Designing a minibinder against a bacterial clan AA aspartic protease

An exposed β-strand poses a double chemical problem. Its backbone offers hydrogen bonds to any strand that lines up beside it, while its side chains present an uneven mix of grease and charge that the partner must also accommodate. Such a site on a bacterial clan AA aspartic protease is the target here, and the binder is a 90-residue miniprotein. All structures and effects on binding described below are computed, and none has been measured.

Target sequence: MITGTVNPDREATISLPLRGPDEREQEIEAVIDTGFNGFLTLPPAVIMALDLAFIGRGRAILANGSEDLFDIHEATVDWGDQTLSVEAEAADADPLVGTALLYGHDLRIHMVDGGVVTIARLTA

Starting binder: NLLLRMREVYRGGKRTITIIAKYRKSAVEKAVKFIAEALGVSEEEARRLLDEQVDGVPEGEWMAIVIRFDENGNPTMEAMPLDEYFRRYQ

The two are predicted to dock like this:
């Protein structure tokens, strides 16, 4: 089970351990974003510090026709009791955790200042 | 707000393109252009191929399109409802 807190900006956050090559490690605070259908976004500074391998590029097209272009890097994350290799999208903003990681989990948010966030695997 | 999201990823020398889009006219038009470019076919042929595979996806639902390239660079395409994609490729 993963736990986190609601920050002063009313965002649900978790602490997420990341790994890169050569035993590089960093723990980040990531915002849970159920409107993001990818795995993870990371700021370029984190990608550079962990030396995460470039593995591709993507784009998002919005209903108003605007396009966002982004680089994709391979990141290793500790997700509960699992170690996963995921596609991290470069974005110069706070890290986001998306539905590609959340799928199959029960997400509970006590939406108050300092409220508890829990993410537990659904068993079926 | 999001219409379509596309990712092109290279792993172990293998190229994979993944498109996640709402099954509605504007998203389908954009997806068809990407499919046509990736497969090296006309947009008309790309639309035909897509329509054959998503014949169960309701209007306005999310779909996933996966294009894989073999060792000779030959593409294959699958399209499915997004929940099926997560079950297969999660």
């Amino acid at each position: 089970m993963i736990t986190g807190t609601v920050n002063p900006d009313r965002e649900a956050t978790i602490s997420l351990p990341l790994r890169g090559p050569d035993e590089r490690e960093q723990e980040i605070e990531a915002v849970i974003d159920t409107g993001f259908n990818g795995f993870l976004t990371l700021p370029p500074a984190v990608i550079m510090a962990l030396d995460l391998a470039f593995i591709g590029r993507g784009r998002a097209i919005l209903a108003n026709g605007s396009e966002d272009l982004f680089d994709i890097h391979e990141a290793t994350v500790d997700w509960g009791d699992q170690t996963l290799s995921v596609e991290a999208e470069a974005a110069d903003a706070d890290p986001l955790v998306g539905t590609a990681l959340l799928y199959g989990h029960d997400l509970r948010i006590h939406m108050v200042d300092g409220g508890v966030v829990t993410i537990a695997r659904l068993t079926a | 707000n999001l219409l379509l999201r596309m990712r092109e990823v290279y792993r172990g020398g293998k190229r994979t393109i993944t498109i996640i889009a709402k099954y509605r006219k504007s998203a389908v038009e954009k997806a068809v252009k990407f499919i046509a470019e990736a497969l090296g076919v006309s947009e008309e042929e790309a639309r035909r191929l897509l329509d054959e595979q998503v014949d169960g996806v309701p209007e306005g639902e999310w779909m996933a399109i996966v294009i894989r390239f073999d060792e000779n660079g030959n593409p294959t395409m699958e399209a499915m409802p997004l929940d099926e994609y997560f079950r297969r490729y999660q």

The binder's first strand pairs with the target backbone from I55 to I61, and binder N1 extends the pairing to target A63. Binder L3 rests against target I61 and L62, and binder V9 against target I55. Salt bridges join binder R5 to target E89, binder R7 to target E87 and E89, and binder R11 to target E74. From the binder's helices, K30 and F34 reach target I61, and F86 meets target A100 and Y103. Mutations always refer to the binder. Each design is compared with its parent, the best design so far, which is initially the starting binder.

The first design combines L3S, M6A, F86H and Q90W, and is predicted to destabilize the complex greatly. The model finds no reliable placement for it. Trimming the leucine that covers target I61 and L62, and putting a more polar ring by target A100 and Y103, plausibly costs nonpolar contact, though no single mutation can be blamed.

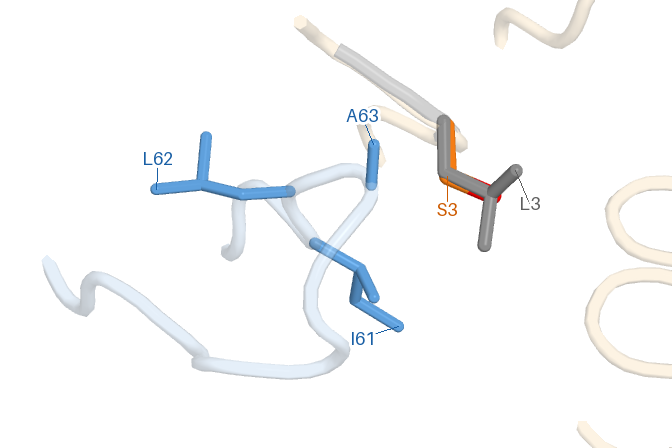
L3S beside target I61, L62 and A63, with the old side chain in gray, the new one in orange and target residues in blue. Each close-up shows one of several predicted models, with close polar atoms joined by dashes; a bond that most other predictions lack is treated as absent in the text.

With L2S, R5Y, M6S and D83V, the modelled interaction gets weaker. Binder R5 lies against target F36, A60 and F70 and pairs with target E89, whereas the tyrosine here only grazes the surface. Binder S6 keeps the backbone bond to target R59, but binder L3, although unchanged, loses its packing on target I61 and L62.

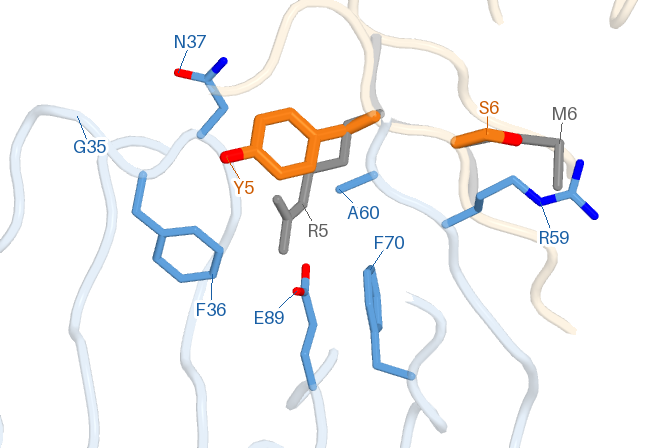
R5Y and M6S near target F36, R59, A60, F70 and E89.

L3Q with Q90I is expected to hurt. The glutamine keeps the backbone bond to target I61, but its side chain now lies on target L62 and A63. The new C-terminal isoleucine finds target F39, while binder F34 comes off target R59. A polar amide may be a poor substitute for leucine on this greasy stretch.

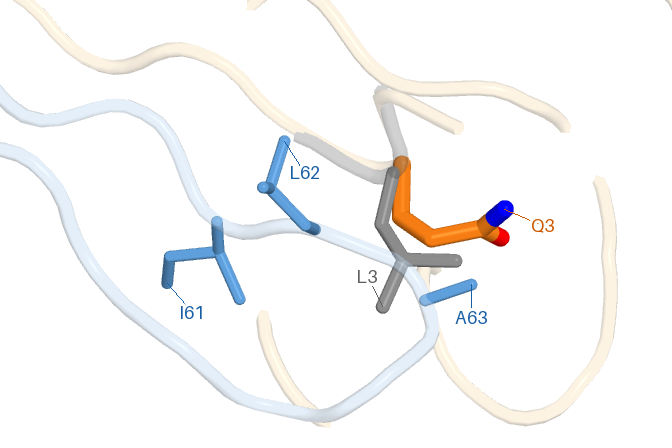
L3Q next to target I61, L62 and A63.

L2Y and R5H together are predicted to be tolerated, with no clear gain, so the parent stays. The tyrosine, in the N-terminal loop, settles onto target F36, A60 and L62, where leucine makes only glancing contact. The histidine keeps target F70 but trades the salt bridge with target E89 for a hydrogen bond. Packing around target I61 also shifts, and the gains and losses may cancel.

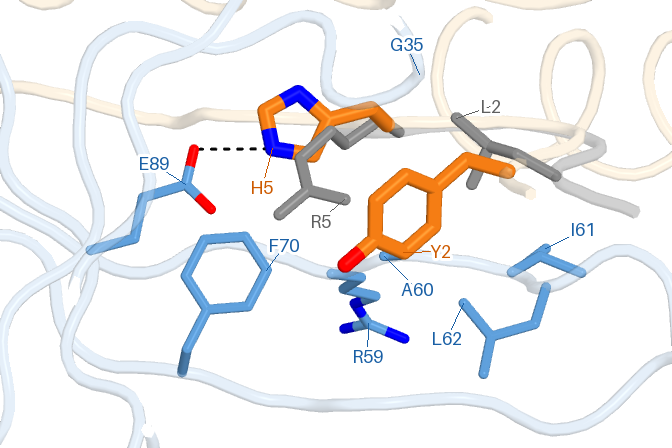
R5H and L2Y among target A60, L62, F70 and E89.

A design carrying V9W and Q90V is much less likely to bind, by the model, and has no dependable docking position. In the parent, binder V9 sits in the paired strand against target I55, while binder Q90 hardly reaches the target. A bulky indole crowding the strand is therefore the likelier cause.

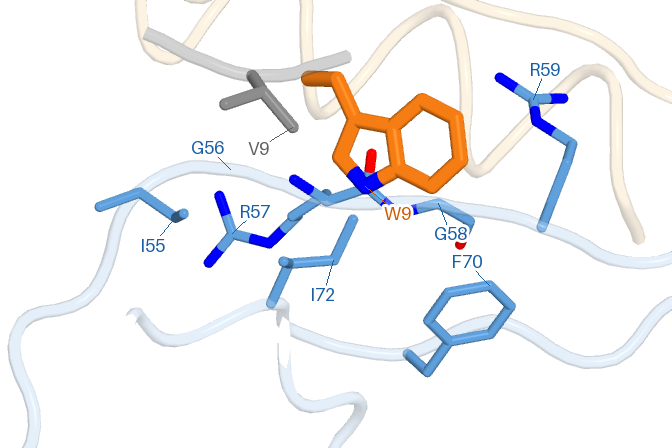
V9W laid onto the parent's pose, near target I55, R57, F70 and I72.

L2I with L3K is predicted to be severely damaging. No convincing complex emerges. The isoleucine is a mild change at a lightly engaged position, so suspicion falls on the lysine, which brings a charge to the nonpolar side chains of target I61 and L62.

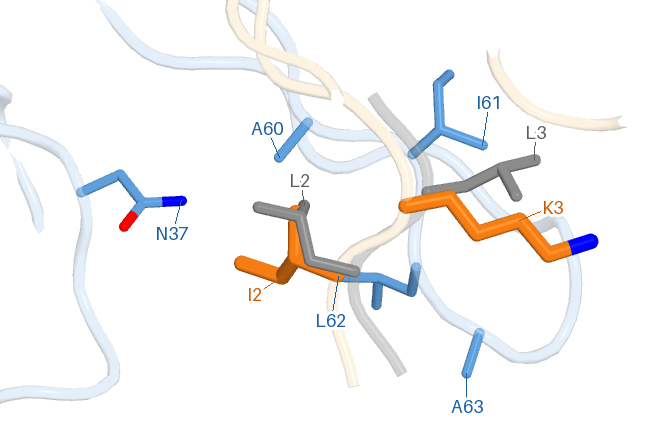
L3K and L2I beside target A60, I61, L62 and A63.

The modelled interaction gets far weaker with L4V and E8K, and the binder's position becomes uncertain. In the parent, these strand residues make backbone bonds to target I61 and R57 respectively. Such bonds need no particular side chain, but a positive charge in place of a negative one beside target R57 could be repulsive.

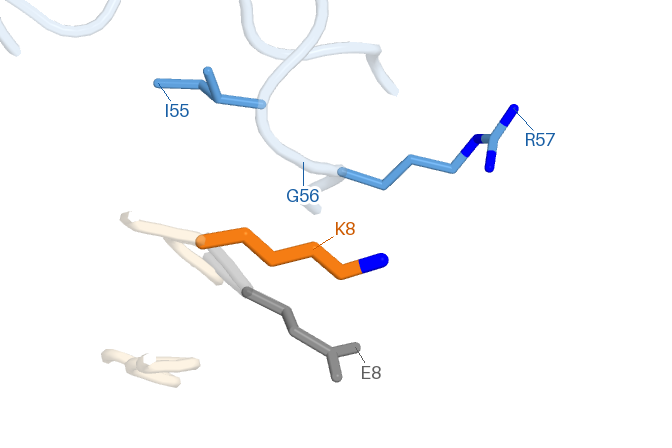
E8K laid onto the parent's pose, alongside target I55, G56 and R57.

L4F and Y10W are predicted to destabilize the complex. Both keep their backbone bonds, to target I61 and I55 respectively. The phenylalanine gains side-chain contact with target I61, but binder L3 and F34 lose theirs, which suggests that the ring displaces its neighbours.

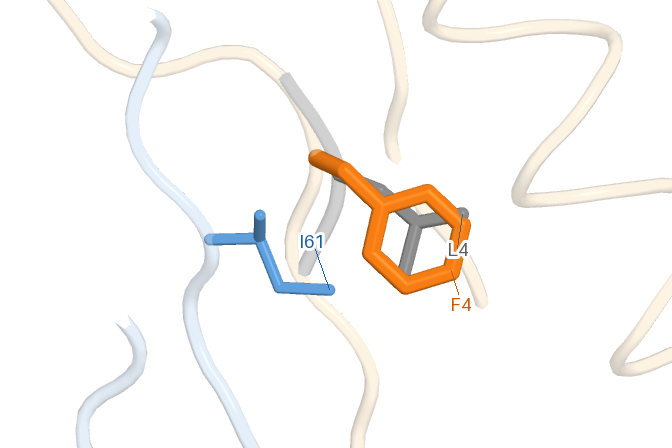
L4F against target I61.

R5Y, this time paired with D83N, leaves predicted binding about the same and is not kept. The tyrosine now lies against target F70 and hydrogen-bonds to target E89, while the asparagine gives up a faint contact with target Y103. The earlier loss with R5Y thus seems to depend on the accompanying mutations.

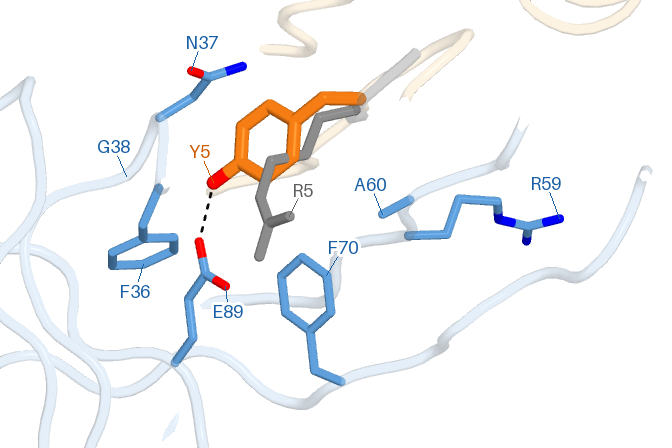
R5Y among target F36, A60, F70 and E89.

L4M with F34L is expected neither to help nor to hurt, and the parent is unchanged. Methionine adds packing on target I61, while the leucine in the first helix loses the ring's contacts with target R59 and I61. Either the effects offset each other or neither matters much.

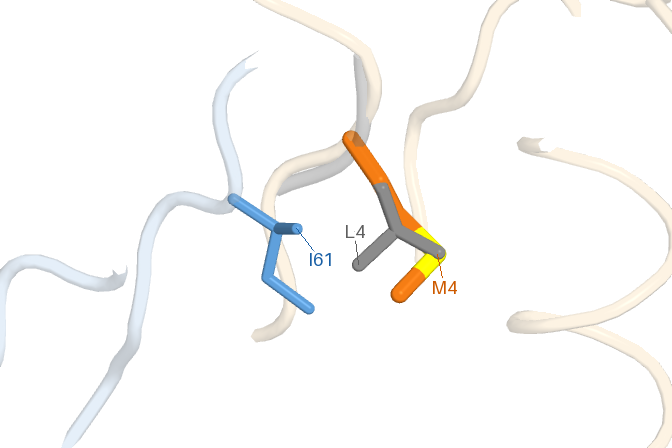
L4M against target I61.

L4Q and E8R make the binder far less likely to bind, by the model, which cannot settle on a bound arrangement. As with E8K, a positive side chain would sit by target R57, and here a polar one would also adjoin target I61. Charge repulsion fits both designs, but both alter binder position 4 too.

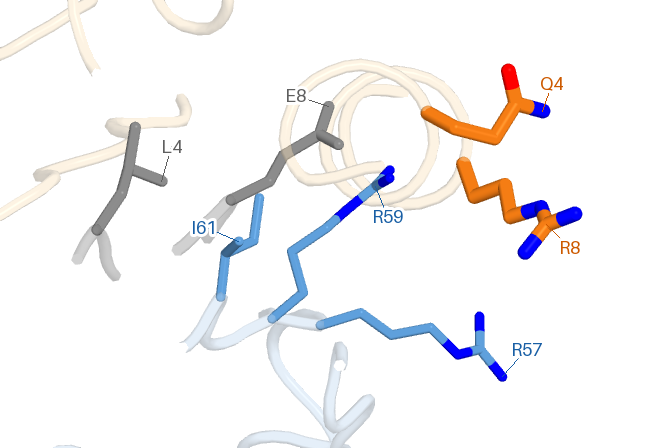
E8R and L4Q laid onto the parent's pose, near target R57, R59 and I61.

The combination of L2F, L3S, L4N and R7H is expected to hurt badly. With no trustworthy pose, only the old contacts offer clues. Leucines by target I61 turn polar, and histidine, being short and mostly neutral, is unlikely to replace the salt bridges from binder R7 to target E87 and E89.

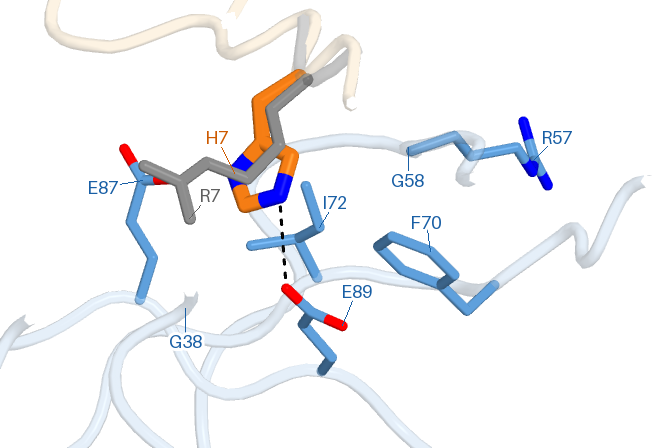
R7H near target F70, I72, E87 and E89.

N1S with W62E is predicted to stabilize the complex. Serine keeps the backbone bond to target A63. The glutamate, on the binder's third strand, brushes target N37, whereas the tryptophan has no lasting target contact. Elsewhere, binder L4, I20 and R87 gain packing on target I61, N37 and Y103 respectively. The binder may simply seat itself better, though the share of each mutation is unknown. Both carry forward in the new parent.

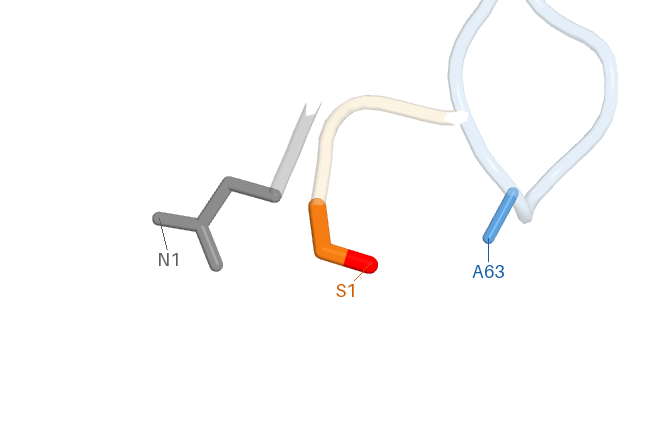
N1S beside target A63.

L4K, E8D, Y10T and D83N are predicted to be very damaging as a set. The mutated strand residues keep their backbone bonds, but binder S1 and L3 lose theirs to target A63 and I61. The asparagine also drops the contact that binder D83 makes with target Y103 in this parent. The start of the strand appears to peel away, and new packing on target R59 and E87 does not make up for it.

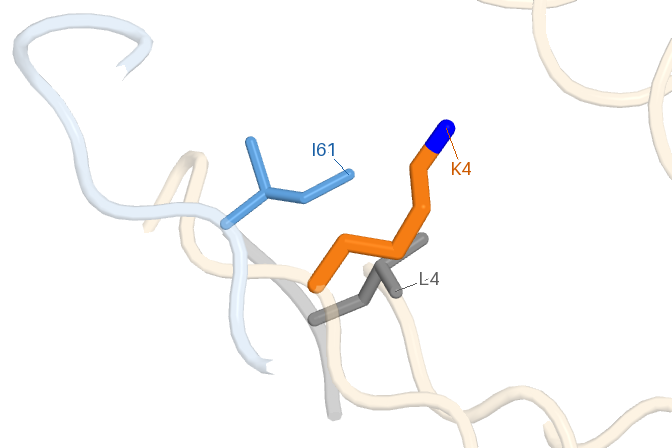
L4K against target I61.

With L3F and L4S, the modelled interaction becomes much weaker. No well-defined complex remains. Serine is probably too small and polar to cover target I61 as leucine does, and a rigid ring may fit target I61 and L62 poorly despite being hydrophobic.

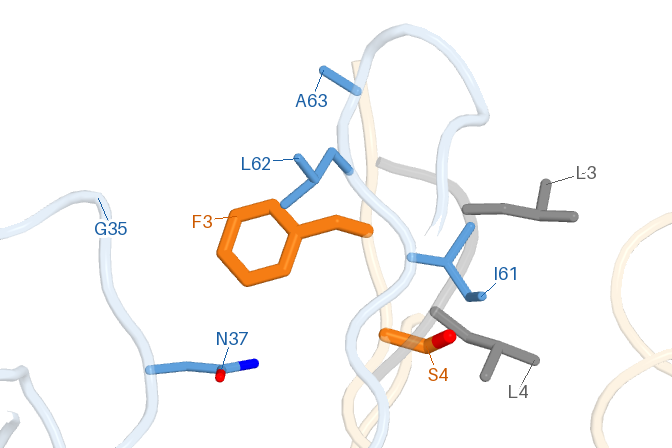
L3F and L4S near target N37, I61, L62 and A63.

A design with S1R, F34T, D83E and R87T is less likely to bind, by the model. The backbone bond to target A63 survives, and binder E83 still meets target Y103. However, binder T34 and T87 only skim target R59 and Y103, where the larger originals pack. Those losses seem to outweigh a new salt bridge from binder K30 to target E67.

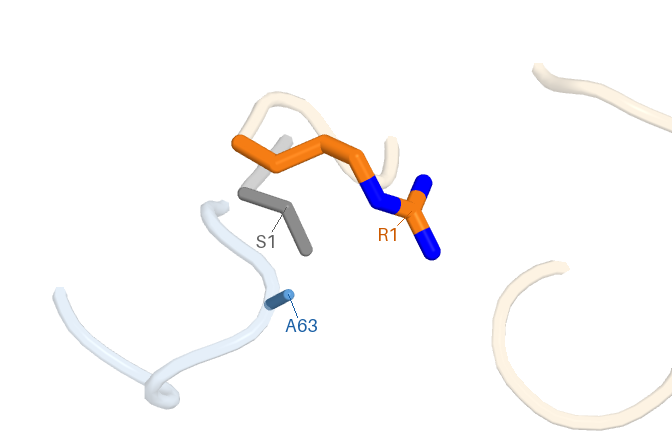
S1R beside target A63.

M6E, F34V, D55T and Y89Q are together predicted to be advantageous. Methionine holds target R59 only through the backbone, while glutamate keeps that bond, lies along the arginine and forms a salt bridge with it. The valine gives up the ring's packing on target R59 and I61, and binder positions 55 and 89 have no steady target contact before or after. The new charge pair is the most plausible source of the gain, although it is not tested alone. This design becomes the parent.

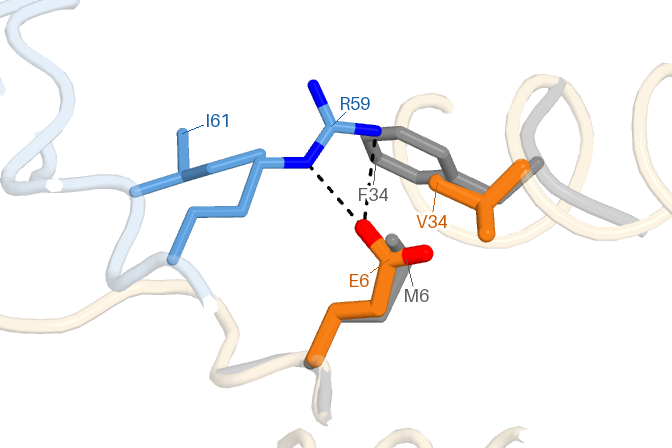
M6E and F34V near target R59 and I61.

L4Q, R7M, E8L and I20V are predicted to destabilize the complex sharply. The model no longer places the binder with any certainty. Methionine cannot form the arginine's salt bridges to target E87 and E89, and leucine removes the negative charge by target R57. Packing by binder L4 and I20 on target I61 and N37 may suffer as well.

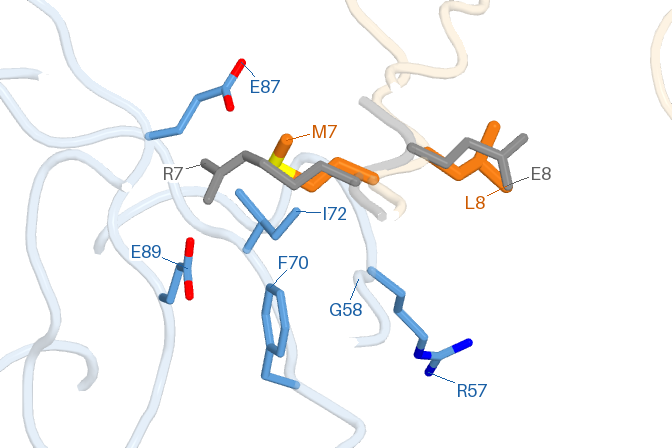
R7M and E8L near target R57, I72, E87 and E89.

The best design overall carries N1S, M6E, F34V, D55T, W62E and Y89Q. Its interface is modelled with confidence, and it is predicted to be far more likely to bind than the starting binder.

Final binder: SLLLREREVYRGGKRTITIIAKYRKSAVEKAVKVIAEALGVSEEEARRLLDEQVTGVPEGEEMAIVIRFDENGNPTMEAMPLDEYFRRQQ

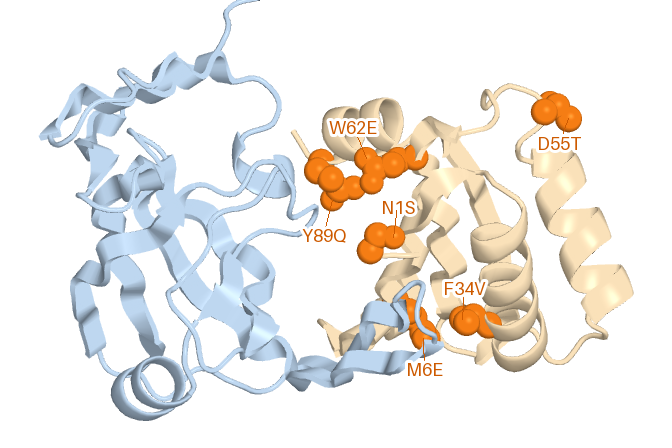
The whole final complex, with the target in pale blue, the binder in pale orange and side chains that differ from the start as orange spheres.

For this target, the predictions favor a binder strand that pairs along target I55 to I61 and stays attached out to target A63. Near the nonpolar target residues A60 to A63, they favor leucines at binder positions 2 to 4. Every design that replaces binder L3 fares worse, whether the substitute is polar, charged or aromatic. Position 4 appears to accept methionine, and position 2 tyrosine. Further along, compact binder V9 suits target I55 and I72.

The predictions also favor matched charges, with binder E6 against target R59, binder E8 beside target R57, binder R7 at target E87 and E89, and the unvaried binder R11 at target E74. Binder R5 reaches both F70 and E89 of the target, and histidine or tyrosine seems acceptable when it does the same. Beyond the strand, binder I20 meets target N37 and binder D83 and F86 meet target Y103, while a ring at binder position 34 looks dispensable.

The changes to avoid, by the model, are polar residues at binder positions 3 and 4, rings at positions 3, 4 and 9, loss of the arginine at position 7, and replacement of the glutamate at position 8, even by aspartate. Because every design changes several residues at once, each of these preferences is an inference from combined effects.